# Tuning a minibinder against a Planctomycetota hydrolase

The target is a hydrolase from a Planctomycetota bacterium, or possibly one domain of it.

Target sequence: MTGPAIVVDFDGTICEHQFPDVGPPKMGVKEALERFRQLGLRIIIHSVRTASYWREAAKQDPSLDPDRQAQLIRNYMAEHQLPFDEILMADKPLAIAYIDDNAIRFEDNWWEITQAIEQHVRVMGGAPQSNARRKT

Starting binder: SEEEQEEFRRLAREAREALREAKRTGDPSRLLRLVLRIFGGNPEAIAMFLLAAGAPSPEAKEEMRRLFREKKGKPSAEELVEILMRH

All structures and outcomes here are predictions from evaluating computer-built interfaces, not measurements.

## Round 1

What does A52->S, in the binder's third helix, do to the complex?

Result: Predicted affinity is about the same, so the starting sequence remains the working design. Alanine and serine both rest against target A57, and the added hydroxyl finds no new partner.

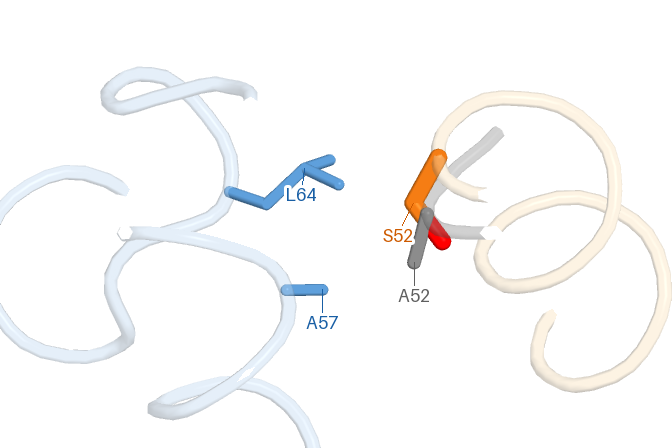
A52->S beside target A57 and L64, with the old side chain in gray, the new one in orange and target residues in blue. These views use one predicted model apiece and draw its polar contacts as dashes; the text follows the consensus of the predictions, so the two can differ.

## Round 2

Does it matter if L11->N puts a polar amide in the first helix?

Result: The swap is predicted to stabilize the complex and joins the working design. Leucine has no lasting contact with the target, whereas asparagine hydrogen-bonds to target Y53, which probably explains the gain. Binder E4 also gains a hydrogen bond to target S52, though it now sits near the similarly negative target D91.

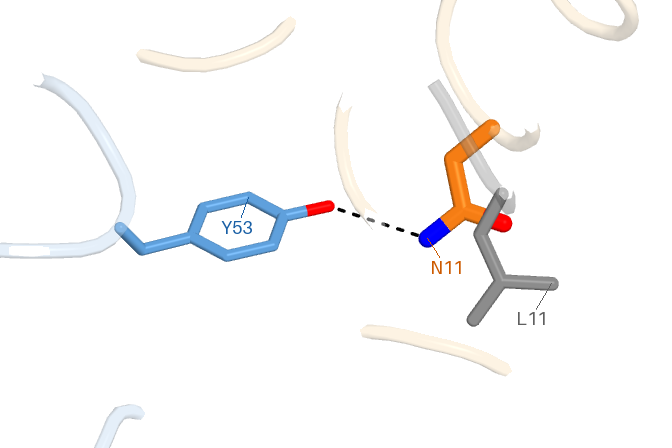
L11->N beside target Y53.

## Round 3

With binder N11 in place, how does A52->S fare?

Result: Predicted affinity again hardly moves, and alanine stays. Serine meets target A57, which alanine now only grazes, and binder F8 gains contact with target W54, but neither brings a clear benefit.

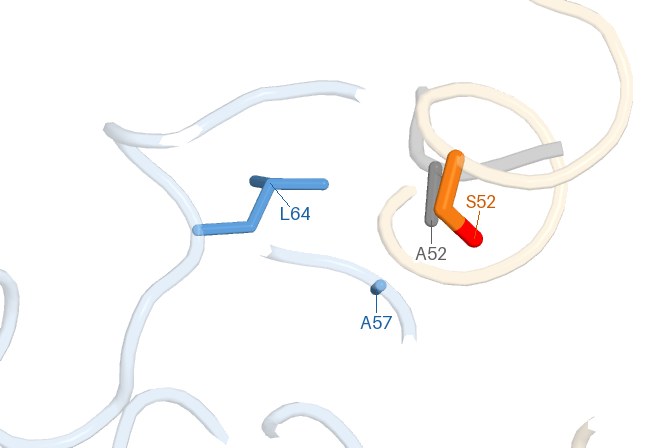
A52->S near target A57 and L64.

## Round 4

What follows when E44->Y replaces an acid with an aromatic ring in the third helix?

Result: Predicted affinity is higher, and the swap is kept. Glutamate touches only target F19. Tyrosine also reaches target D11 and H17, hydrogen-bonding to the histidine. Both broader packing and the removal of a negative charge near D11 may help. Elsewhere, binder Q5 gains hydrogen bonds to the backbone of target S52 and E56.

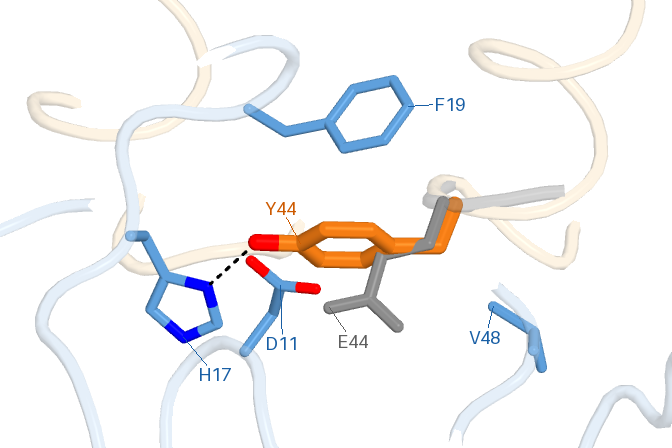
E44->Y among target D11, H17, F19 and V48.

## Round 5

One helical turn along, what is the effect of A47->Q?

Result: This swap is predicted to destabilize the complex greatly and is dropped. Both residues lie against target F19, but a long polar side chain may fit poorly beside that ring. Binder Q5 loses its hydrogen bonds and binder F39 leaves target W54, suggesting a wider shift.

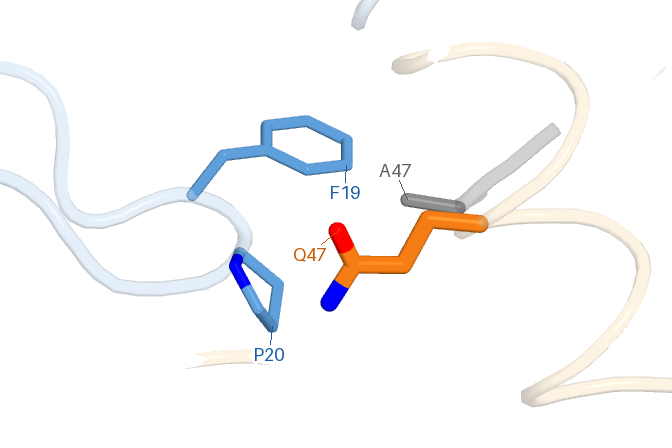
A47->Q beside target F19 and P20.

## Round 6

How does the binder respond to Q5->L/K61->M, which adds hydrophobic residues to the first and fourth helices?

Result: Predicted affinity is much lower, so neither swap is kept. Methionine settles against target P20, which lysine only brushes. Leucine's side chain, however, cannot reproduce glutamine's hydrogen bonds to the target backbone, and binder E4 and N11 lose their hydrogen bonds too. The blame cannot be assigned to either swap alone.

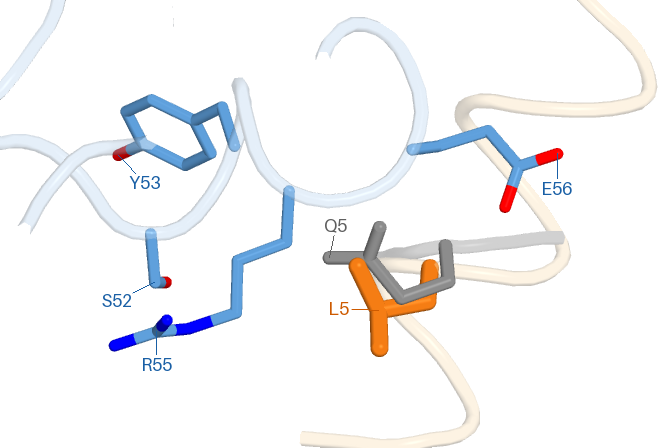
Q5->L near target S52, Y53, R55 and E56.

## Round 7

What does one added hydroxyl, F68->Y, do in the fourth helix?

Result: It is predicted to destabilize the complex strongly, and phenylalanine stays. Tyrosine keeps contact with target F19 and adds H17, while binder Q5 loses its hydrogen bonds and binder F39 parts from target W54. The hydroxyl may be awkward to accommodate, but the local contacts do not explain so large a loss.

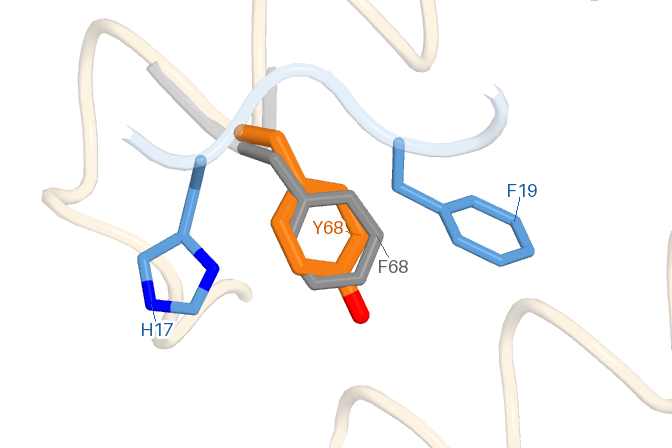
F68->Y beside target H17 and F19.

## Round 8

What if R65->H/R69->Y exchanges two fourth-helix arginines for rings?

Result: Predicted affinity falls sharply, and both arginines remain. Binder R65 forms a salt bridge with target D21 and a backbone-to-backbone hydrogen bond with target F19. Histidine still touches target Q18 and D21 but makes neither interaction, while tyrosine leans on Q18 more than binder R69 does. Losing positive charge near D21 is a plausible cause, though the swaps are not separated.

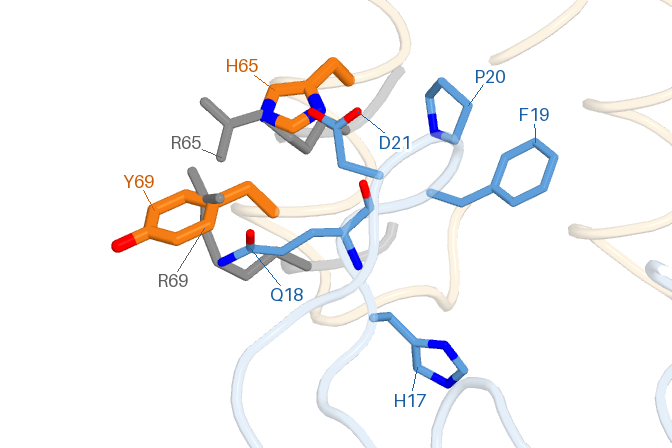
R65->H/R69->Y along target H17, Q18, F19, P20 and D21.

## Round 9

What comes of F8->W/A52->P/F68->V/K72->E, spread across three helices and a loop?

Result: The set is predicted to destabilize the complex severely and is discarded. The binder can no longer be placed reliably, so its new contacts are unknown. Beforehand, binder F8 nestles among target Y53, W54, E56 and A57, while binder A52, F68 and K72 meet target A57, F19 and H17, respectively. Proline could disturb the third helix, but any of the swaps may contribute.

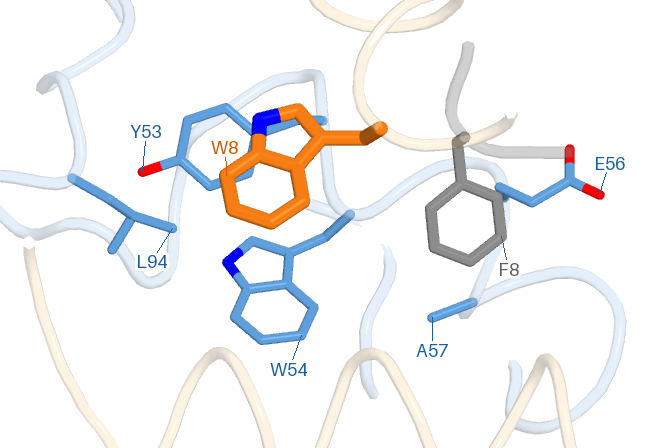
F8->W with target Y53, W54, E56, A57 and L94.

## Round 10

Does shortening a fourth-helix side chain with M64->A make a difference?

Result: Predicted affinity is far lower, so methionine stays. It covers target F19 and P20, whereas alanine scarcely reaches F19 and probably leaves a gap over this nonpolar patch. Hydrogen bonds from binder Q5 and N11 also disappear.

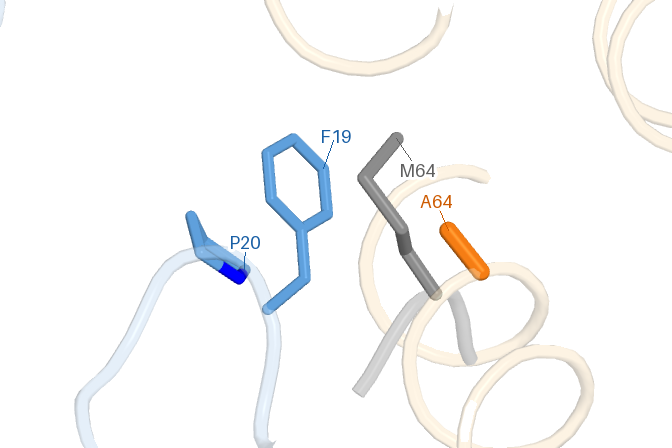
M64->A beside target F19 and P20.

## Round 11

What happens with N42->A, in the loop before the third helix?

Result: The swap is predicted to destabilize the complex and is set aside. Asparagine sits against target A95 and hydrogen-bonds to its backbone. Alanine has no side-chain amide and only skims A95, which likely accounts for the loss.

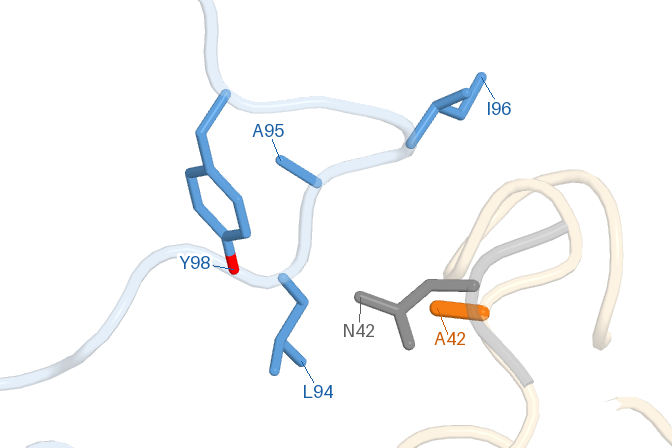
N42->A near target L94, A95, I96 and Y98.

## Round 12

How does A47->V, a small branched replacement in the third helix, compare?

Result: Predicted affinity is essentially unchanged, and alanine is retained. Valine touches target P20 as well as F19, but binder L51 and M64 lose contact with F19, perhaps cancelling the gain. Together with round 5, this suggests that the site accepts compact nonpolar residues.

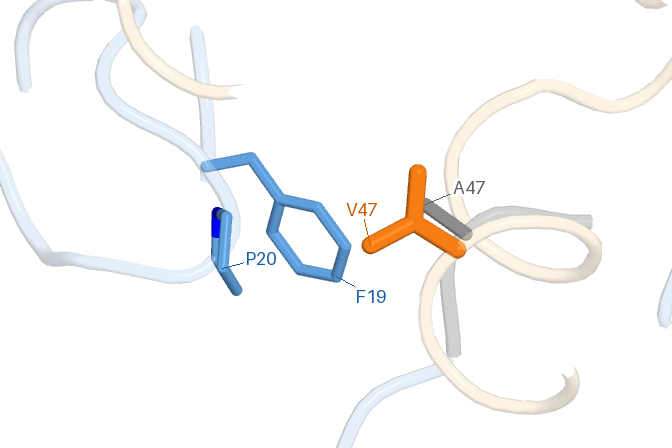
A47->V beside target F19 and P20.

## Round 13

What does a small polar residue do in the fourth helix, with F68->S?

Result: Predicted affinity is lower, and the swap is dropped. Serine touches target Q18 and hydrogen-bonds to the backbone of target F19, but this apparently cannot replace phenylalanine's packing against F19.

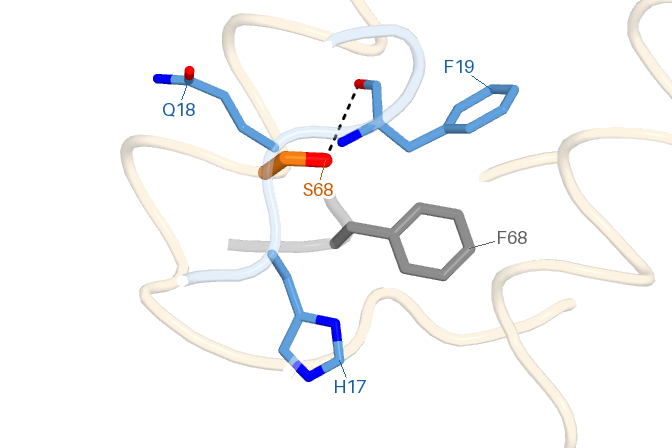
F68->S near target H17, Q18 and F19.

## Round 14

And what of F68->A, which is small but nonpolar?

Result: It too is predicted to destabilize the complex, so phenylalanine remains. Alanine meets target Q18 instead of F19. Both small residues cost less than tyrosine, which keeps the F19 contact, so the position seems sensitive to exact fit as well as to having a ring.

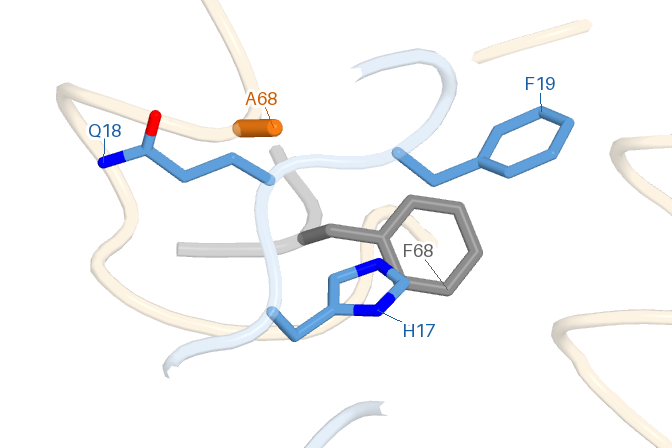
F68->A near target H17, Q18 and F19.

## Round 15

What if Y44->L/L51->W removes one aromatic ring from the third helix and adds another?

Result: The pair is predicted to stabilize the complex and enters the working design. Binder L44 gives up target H17 but keeps D11 and F19 and reaches the nonpolar V48. Binder W51 retains the contacts with target F19, P20 and L64 and adds a hydrogen bond to target D61, which a leucine side chain cannot make. Either swap, or both, may supply the gain.

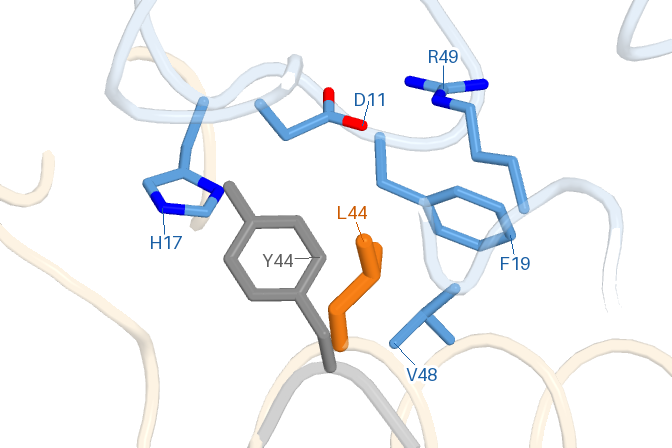
Y44->L among target D11, H17, F19, V48 and R49.

## Round 16

How does removing a fourth-helix charge with R69->Q play out?

Result: Predicted affinity drops, and arginine stays. In the current working design, binder R69 hydrogen-bonds to target Q18 and forms a salt bridge with target D21. Glutamine only rests against Q18, again suggesting that positive charge suits this edge of the target.

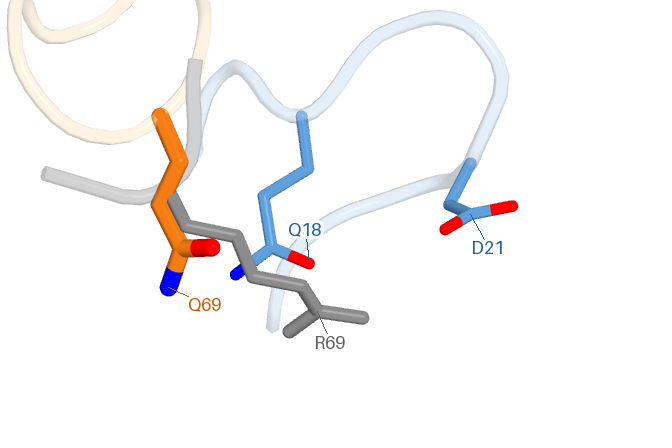
R69->Q beside target Q18 and D21.

## Round 17

What is the combined effect of E4->R/L32->V/W51->L/P56->R, in the first three helices and the following loop?

Result: Predicted affinity is higher, and all four swaps carry forward. Binder R4 replaces a like-charge pairing with a salt bridge to target D91. Binder R56 reaches the acidic target D61, where proline has no lasting contact. Binder position 51 returns to leucine, keeping target F19 and L64 but giving up P20 and the hydrogen bond to D61. Neither residue at binder position 32 consistently touches the target. Better charge matching is a reasonable explanation, but no swap is tested alone.

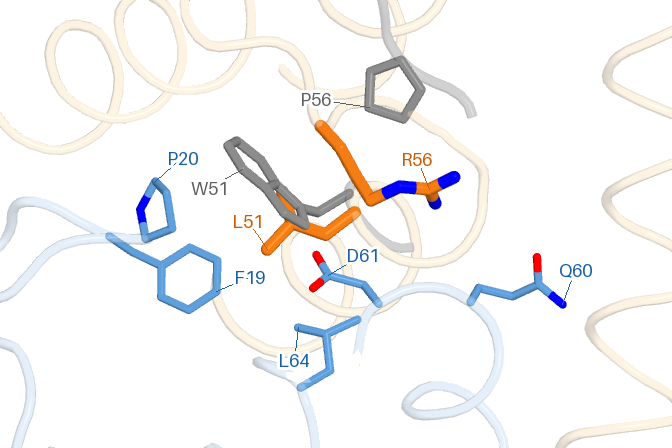
W51->L/P56->R near target F19, P20, Q60, D61 and L64.

## Round 18

What does Q5->D do by placing an acid in the first helix?

Result: Predicted affinity stays about level, and glutamine is retained. Aspartate loses the hydrogen bonds to the backbone of target S52 and E56 and lies against E56 despite their shared charge. The contacts do not explain this tolerance, which cautions against blaming earlier losses on those bonds alone.

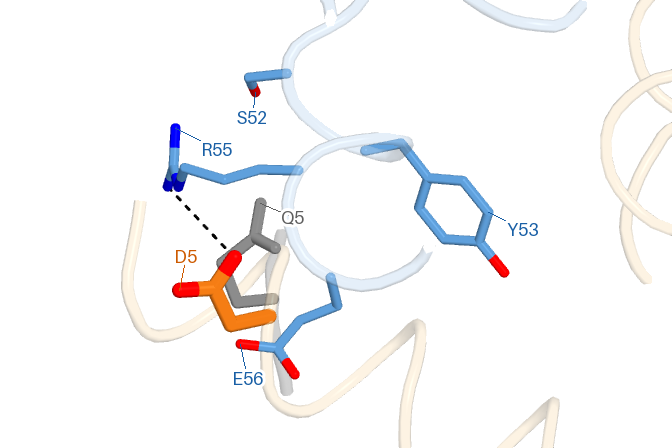
Q5->D near target S52, Y53, R55 and E56.

## What this target wants from a binder

The best design is the working design from round 17, whose predicted affinity is far higher than that of the start. Its net swaps are E4->R/L11->N/L32->V/E44->L/P56->R.

Final binder: SEERQEEFRRNAREAREALREAKRTGDPSRLVRLVLRIFGGNPLAIAMFLLAAGARSPEAKEEMRRLFREKKGKPSAEELVEILMRH

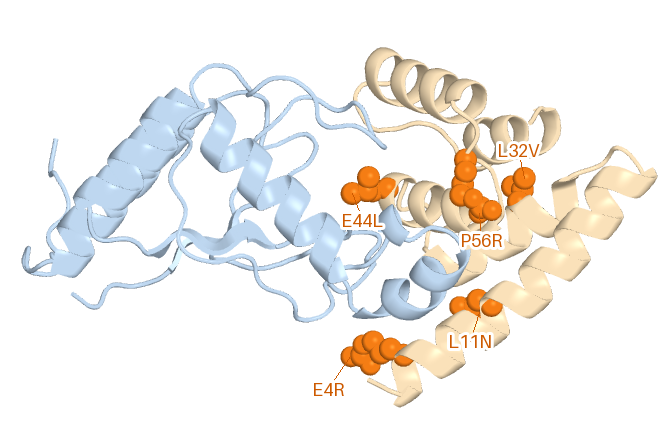
The final complex, with the target in pale blue, the binder in pale orange and side chains that differ from the start as orange spheres.

The predictions favor close nonpolar packing around target F19 and P20, supplied by binder L44, A47, M48, L51, M64 and F68. Within that group, they favor a compact residue at 47, methionine's reach at 64 and phenylalanine at 68. Leucine or tyrosine appears preferable to glutamate at 44, and both leucine and tryptophan at 51 occur in improved designs. A second patch, around target Y53, W54 and L94, is covered by binder F8, F39, A45, M48 and F49, although their individual importance is untested.

Around these patches, the predictions favor polar residues with matching partners: binder N11 for target Y53, and probably arginines at binder 4, 56 and 65 for target D91, D61 and D21, respectively. They also favor keeping binder N42 and R69, though neither is among the final design's steady contacts.

The predictions argue against glutamine at binder 47, alanine at 64, tyrosine or a small residue at 68, and removing positive charge near target D21.